Client: The target is a bAvd-like domain-containing protein from the unclassified Parcubacteria group, possibly a single domain of it.

Target sequence: MNDFDIPIFKKIYDLYKSFYVLRKNFPKDDKYILGEKCESLILEVLTCVFEASQKPKPQRLVYLEGASVKINLLRFHFRLAKDVRALSEKNYLNLQENLDEIGRMLGGWIRMTKS

Starting minibinder: MEEEEEKRREPSFMAFFFAQLRKFLAKVKAIAKSSSPSAVRAYSLELARRVMLKAIKFEEKEESK

A model of the two together, with the target as the first chain:
Amino acid sequence: MNDFDIPIFKKIYDLYKSFYVLRKNFPKDDKYILGEKCESLILEVLTCVFEASQKPKPQRLVYLEGASVKINLLRFHFRLAKDVRALSEKNYLNLQENLDEIGRMLGGWIRMTKS
Amino acid sequence: MEEEEEKRREPSFMAFFFAQLRKFLAKVKAIAKSSSPSAVRAYSLELARRVMLKAIKFEEKEESK
Repeated sequence: MNDFDIPIFKKIYDLYKSFYVLRKNFPKDDKYILGEKCESLILEVLTCVFEASQKPKPQRLVYLEGASVKINLLRFHFRLAKDVRALSEKNYLNLQENLDEIGRMLGGWIRMTKS
Repeated sequence: MEEEEEKRREPSFMAFFFAQLRKFLAKVKAIAKSSSPSAVRAYSLELARRVMLKAIKFEEKEESK
């Protein structure tokens, strides 16, 4: 039985895949700056959440809160990508919906870790 | 021959993905013993990207069946 069957990992993967496809259509300059930043933030969310899953409860919160910070940075950068027209309104809204789902899962996990 | 394969079917996407994440963690732990924090972070991001790319390829294969 795989103890890693936690829905948040699937959501992070889906977010990465969605952005990976959309990044191909970024204007060249935006691809190398904004696109790379967005990708790195998604990978950092993955890393933080995975570390949290491997840590005992006293050491877990710092990673979960780190992931939450990265999600908020992603919200900002996706909005910027929409504002500069690297993302369509529709694609922006879909990415933000994915971030909202991940954020809710993180929030629940943070609350349980503090209790 | 085929009787055992039903029990050992190809891993699901999530099983494959977590197997890659476990390998990722092992590699990060190994480099953390002898590398600066900034080097560990840079290499960890590259490894995490490779995990995601492998997962995308795995999922594409499953979808083509």

What is the site like?

Consultant: It is a largely helical surface, with aromatic and aliphatic side chains among charged ones, and the binder's second and third helices lie against it. All structures and effects on binding here are computed, so they are plausible guesses rather than measurements. Each mutant is compared with its parent, the best design so far.

Client: With tyrosine in place of the binder's Phe13, aspartate in place of Phe18 and proline in place of Leu45, does it bind more or less avidly?

Consultant: Far less avidly, the prediction says, and no reliable binding pose emerges. Leu45 normally rests on the target's Leu43 and Glu44. Proline may disrupt its helix, though the edits cannot be separated.

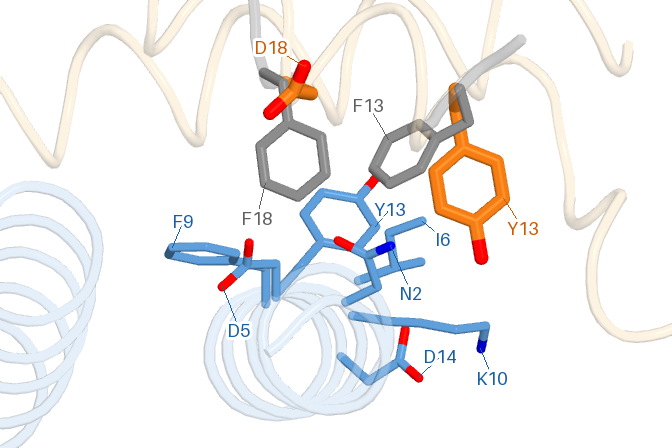
Aspartate and tyrosine in place of Phe18 and Phe13, near target Phe9 and Tyr13, with old side chains gray, new ones orange and target residues blue. Dashes in these pictures mark polar contacts in a single prediction; the description keeps to bonds found in a majority of the models.

Client: Is the binder improved by tyrosine in place of Phe18, valine in place of Leu21 and glutamine in place of Arg49?

Consultant: It appears not; predicted binding worsens greatly. Leu21 spans the target's Phe9, Leu46 and Phe50, whereas valine reaches only Phe50, perhaps leaving a gap. The tyrosine still meets target Phe9, and the glutamine hydrogen-bonds to target Glu39.

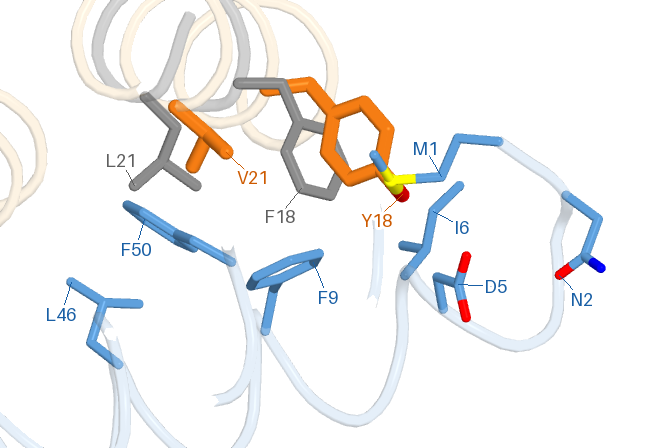
Tyrosine and valine in place of Phe18 and Leu21, near target Phe9, Leu46 and Phe50.

Client: Are glutamate in place of Phe18 and tyrosine in place of Arg41 deleterious?

Consultant: No, they are predicted to be neutral. Position 18 trades the target's Asp5 and Phe9 for Phe4, and a hydrogen bond replaces the salt bridge to target Glu44. Neither original side chain seems essential.

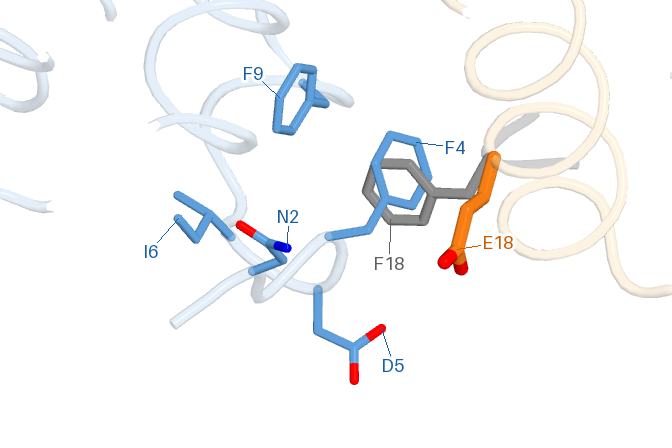
Glutamate in place of Phe18, near target Phe4, Asp5 and Phe9.

Client: Does glutamine in place of Arg22, with lysine in place of Glu59, make binding more or less avid?

Consultant: Apparently neither; modelled binding is unchanged. The glutamine settles against target Phe50, while position 59 loses its hydrogen bond to target Tyr13 and salt bridge to target Lys17. The contacts don't explain why this charge reversal is tolerated.

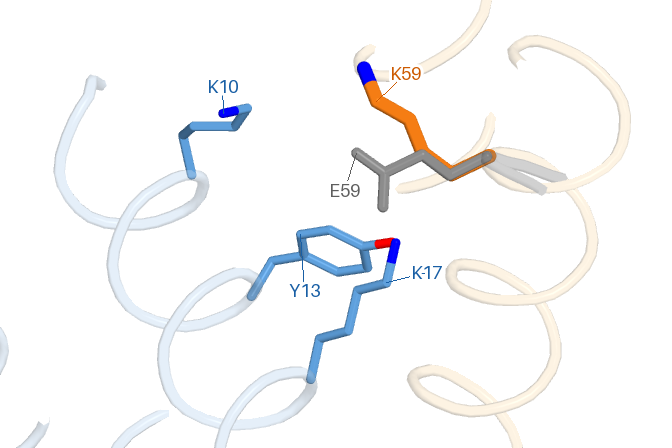
Lysine in place of Glu59, near target Tyr13 and Lys17.

Client: Do valine in place of Phe13 and lysine in place of Ala48 improve the binder?

Consultant: No, expected binding is much worse. Valine loses target Lys10. Ala48 sits against target Leu43, whereas lysine hydrogen-bonds to target Thr47, and the binder's Phe17 leaves its aromatic partners. The longer side chain may shift the fit.

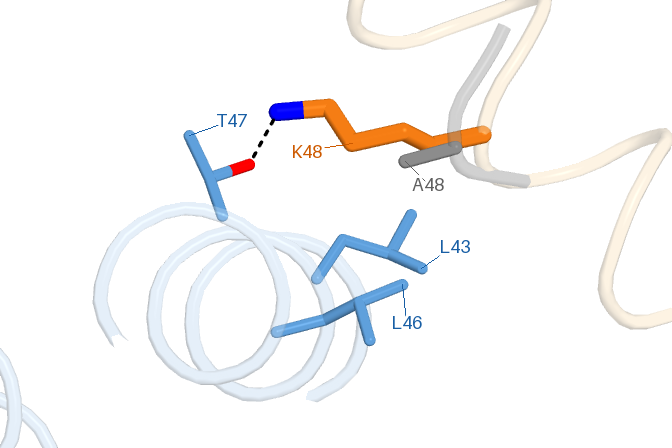
Lysine in place of Ala48, near target Leu43 and Thr47.

Client: Is it harmful to put leucine in place of Phe13, methionine in place of Lys23 and alanine in place of Arg41?

Consultant: No, the computed effect is neutral. Leucine keeps target Tyr13, position 23 has no stable contact either way, and the salt bridge to target Glu44 again looks dispensable.

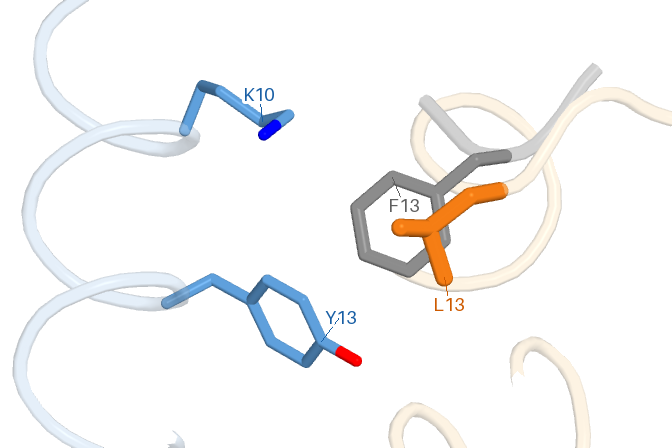
Leucine in place of Phe13, near target Lys10 and Tyr13.

Client: How avid is binding with leucine in place of Phe13, phenylalanine in place of Leu21 and isoleucine in place of Leu45?

Consultant: Less avid, as modelled. Position 21 loses target Phe9, and position 45 loses target Leu43. Since leucine at 13 is tolerated in the previous mutant, these two changes of shape are likelier causes.

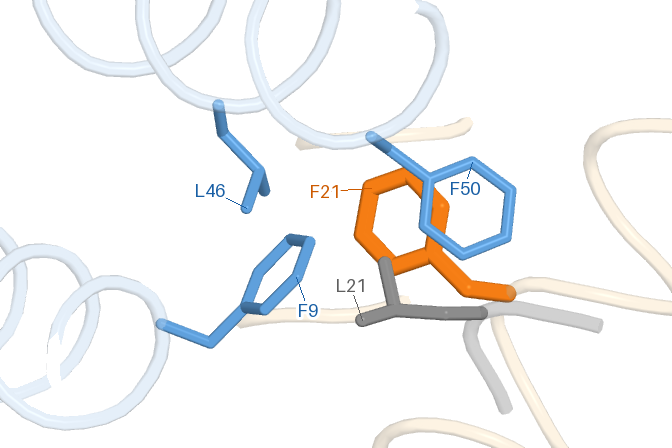
Phenylalanine in place of Leu21, near target Phe9, Leu46 and Phe50.

Client: Is the binder better with isoleucine in place of Phe13, alanine in place of Phe18 and glutamate in place of Ile56?

Consultant: It is predicted to be far worse, with no dependable placement on the target. Ile56 nestles among the target's Tyr13, Tyr16, Lys17 and Tyr20, where burying a carboxylate is probably costly.

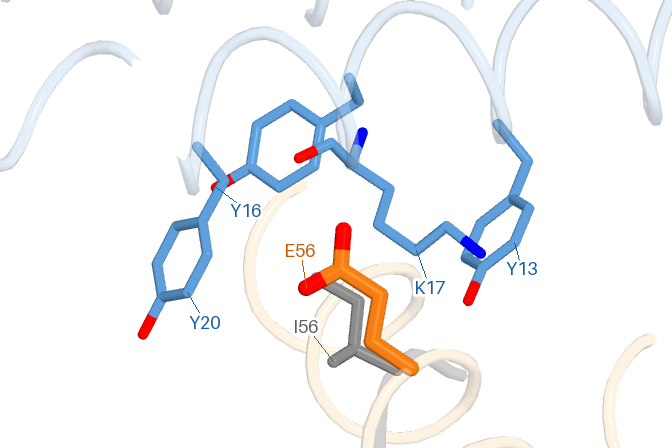
Glutamate in place of Ile56, overlaid on the parent's pose near target Tyr13, Tyr16, Lys17 and Tyr20.

Client: Are methionine in place of Leu21 and aspartate in place of Glu63 deleterious?

Consultant: No, they are neutral in the prediction. Flexible, nonpolar methionine keeps the target's Leu46 and Phe50 despite losing Phe9, so that loss alone need not hurt. Glu63 has only a glancing contact with target Lys17 to give up.

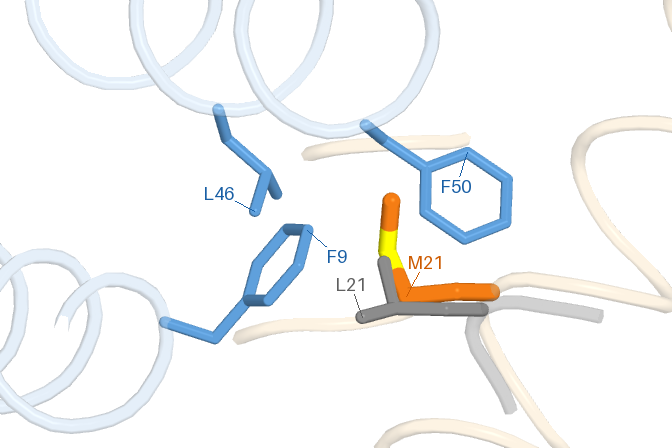
Methionine in place of Leu21, near target Phe9, Leu46 and Phe50.

Client: Does binding strengthen or weaken with glutamine in place of Leu21, isoleucine in place of Leu53 and valine in place of Ile56?

Consultant: Predicted binding weakens sharply. Positions 53 and 56 both lose target Tyr20, and 56 also loses target Tyr16. Glutamine brings a polar amide against the target's Leu46 and Phe50, so hydrophobic packing may suffer on both helices.

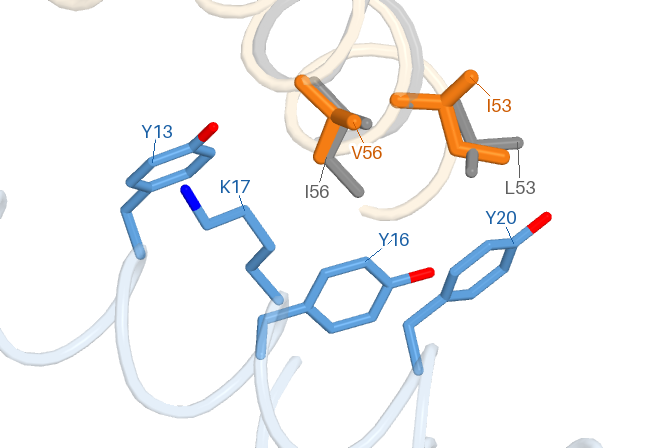
Valine and isoleucine in place of Ile56 and Leu53, near target Tyr16 and Tyr20.

Client: Is anything gained by glutamates in place of Phe18 and Leu25, with glycine in place of Met52?

Consultant: No; the prediction is far worse, and the pose is uncertain. Met52 fills the space between the target's Ile12, Tyr13, Tyr16 and Leu46. Glycine would empty it and could loosen the helix, while glutamate at 25 may be repelled by target Glu51.

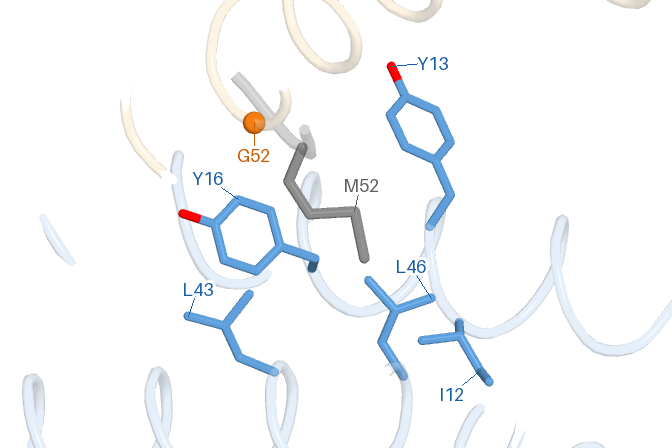
Glycine in place of Met52, overlaid on the parent's pose near target Ile12, Tyr13, Tyr16 and Leu46.

Client: Are arginine in place of Leu25 and glutamate in place of Ser38 deleterious?

Consultant: No, they are predicted to be advantageous, and this mutant becomes the parent. Arginine retains leucine's contacts with the target's Phe50 and Gln54 and adds a salt bridge to its Glu51, despite its positive Lys55 nearby. Position 38 makes no lasting contact, so arginine is the likelier contributor.

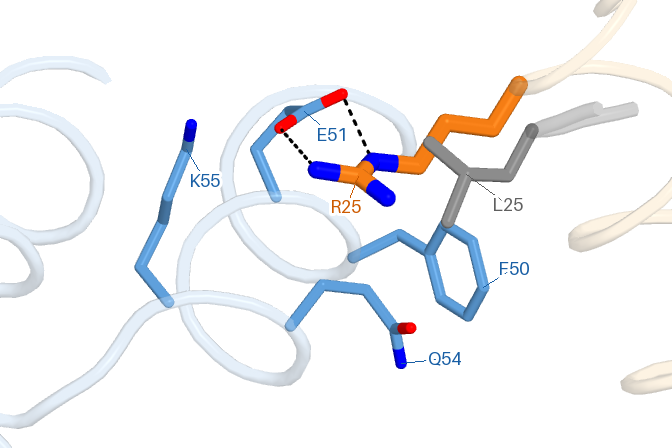
Arginine in place of Leu25, near target Phe50, Glu51, Gln54 and Lys55.

Client: With leucine in place of Phe13, lysine in place of Arg49 and asparagine in place of Glu63, is binding more or less avid?

Consultant: Neither, according to the prediction. Lysine loses target Leu43 and forms a salt bridge with target Glu39, but also approaches target Arg23, so the effects may cancel. Leucine holds target Tyr13, and position 63 stays clear.

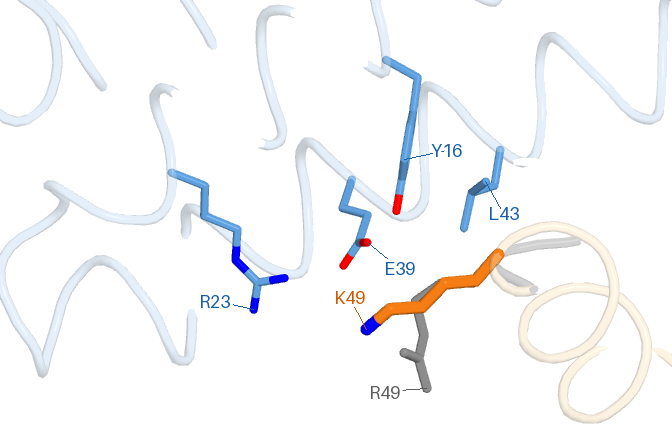
Lysine in place of Arg49, near target Arg23, Glu39 and Leu43.

Client: Is the binder improved by tyrosine in place of Phe17, lysine in place of Phe24 and glutamine in place of Arg41?

Consultant: It appears so in the prediction, and all three edits carry forward. Tyrosine keeps the ring against the target's Phe9 and Tyr13, adds its Leu46, and hydrogen-bonds to the Phe9 backbone. The lysine and glutamine only graze the target, which points to tyrosine without isolating it.

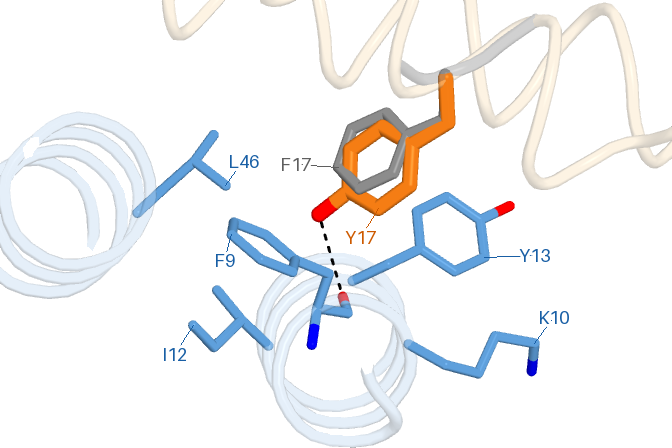
Tyrosine in place of Phe17, near target Phe9, Tyr13 and Leu46.

Client: Do leucine in place of Arg25 and tyrosine in place of Glu59 harm binding?

Consultant: Yes, severely, as modelled. The salt bridges to the target's Glu51 and Lys17 both disappear, along with the hydrogen bond to its Tyr13. Leucine retains only target Phe50, which fits a useful role for arginine.

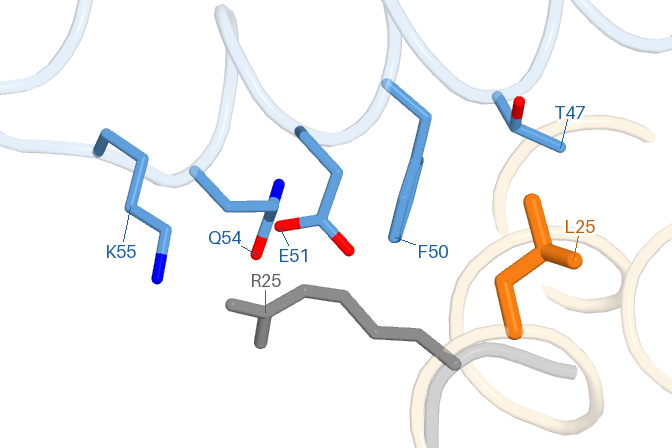
Leucine in place of Arg25, near target Phe50, Glu51 and Gln54.

Client: How avid is a mutant with isoleucine in place of Leu21, valine in place of Ile56 and tyrosine in place of Glu59?

Consultant: Much less avid in the prediction, which finds no trustworthy pose. In the parent, these residues cover the target's Phe9 and Phe50 patch and its tyrosine cluster. Disturbing both may be too much.

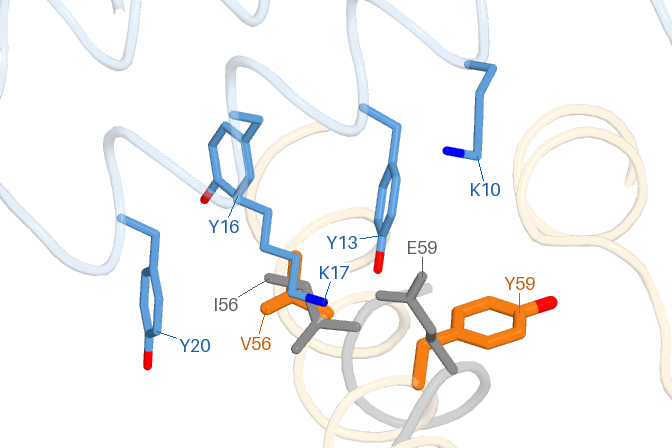
Valine and tyrosine in place of Ile56 and Glu59, near target Tyr13, Tyr16, Lys17 and Tyr20.

Client: Do glutamines in place of Tyr17 and Leu21, with lysine in place of Arg49, improve matters?

Consultant: No, computed binding worsens greatly. Position 17 loses its hydrogen bond and merely brushes the target's Phe9 and Tyr13, while position 21 turns polar against hydrophobic partners. Lysine, tolerated earlier, keeps the bridge to target Glu39, so suspicion falls on the glutamines.

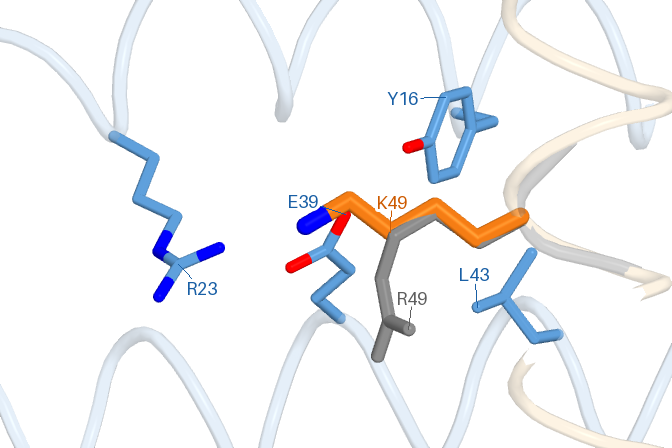
Lysine in place of Arg49, near target Tyr16, Arg23, Glu39 and Leu43.

Client: Are isoleucine in place of Lys24 and asparagines in place of Ser44 and Glu59 deleterious?

Consultant: Yes, they are predicted to be. Position 44 gains packing against target Thr47, but 59 loses its bonds to the target's Tyr13 and Lys17, and binder Tyr17 slips off target Leu46. Since lysine at 59 is tolerated in an earlier mutant, the cause is unclear.

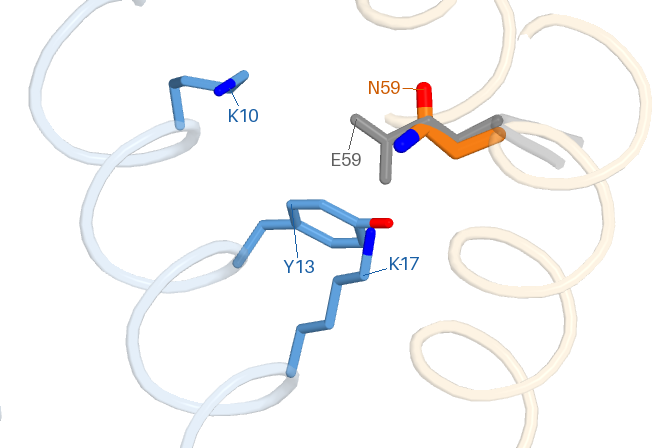
Asparagine in place of Glu59, near target Tyr13 and Lys17.

Client: With leucine in place of Lys24, tyrosine in place of Arg25 and phenylalanine in place of Ile56, is binding more or less avid?

Consultant: Less avid, the prediction suggests. Tyrosine preserves the packing at 25 but cannot form the salt bridge to target Glu51. Phenylalanine keeps only target Lys17, perhaps fitting poorly among the tyrosines, and leucine finds no steady partner.

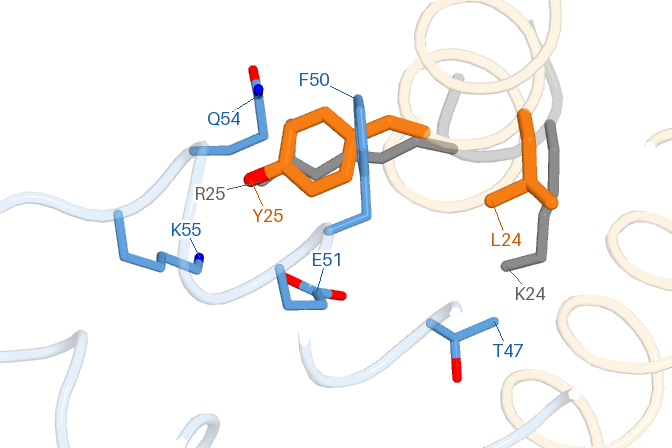
Tyrosine and leucine in place of Arg25 and Lys24, near target Thr47, Phe50 and Glu51.

Client: Which design comes out best?

Consultant: The predictions favor the one with tyrosine in place of Phe17, lysine in place of Phe24, arginine in place of Leu25, glutamate in place of Ser38 and glutamine in place of Arg41. Its interface is modelled with confidence.

Its sequence: MEEEEEKRREPSFMAFYFAQLRKKRAKVKAIAKSSSPEAVQAYSLELARRVMLKAIKFEEKEESK

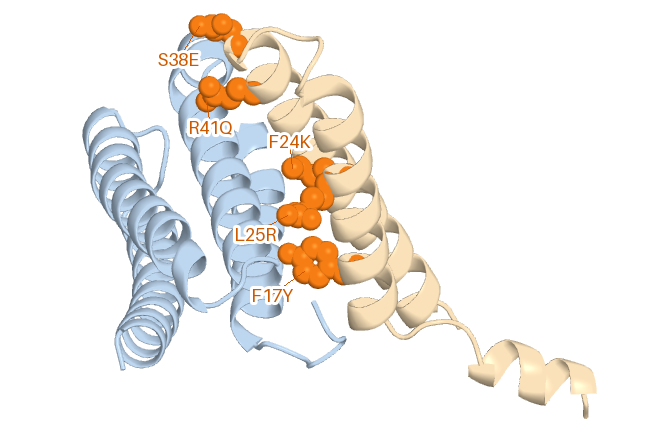
The whole final complex, with the target pale blue, the binder pale orange and side chains that differ from the start as orange spheres.

Client: What does this target want from a binder?

Consultant: The predictions favor a closely fitted hydrophobic center with charge pairs around it. On the second helix, that means tyrosine at 17 to pack and hydrogen-bond with target Phe9, leucine or methionine at 21 against the target's Leu46 and Phe50, and arginine at 25 beside its Glu51. On the third, the binder's Leu45 and small Ala48 cover target Leu43, while Met52, Leu53 and Ile56 fill the target's tyrosine cluster. Arginine or lysine at 49 pairs with target Glu39, and glutamate at 59 with target Lys17, though the evidence at 59 is mixed.

Binder positions 13, 18, 41 and 63 allow some variation. With the caution that these edits come in groups, the predictions disfavor glutamine at 17 or 21, beta-branched or aromatic residues at 21, proline at 45, lysine at 48, glycine at 52, and a smaller, aromatic or acidic replacement for Ile56.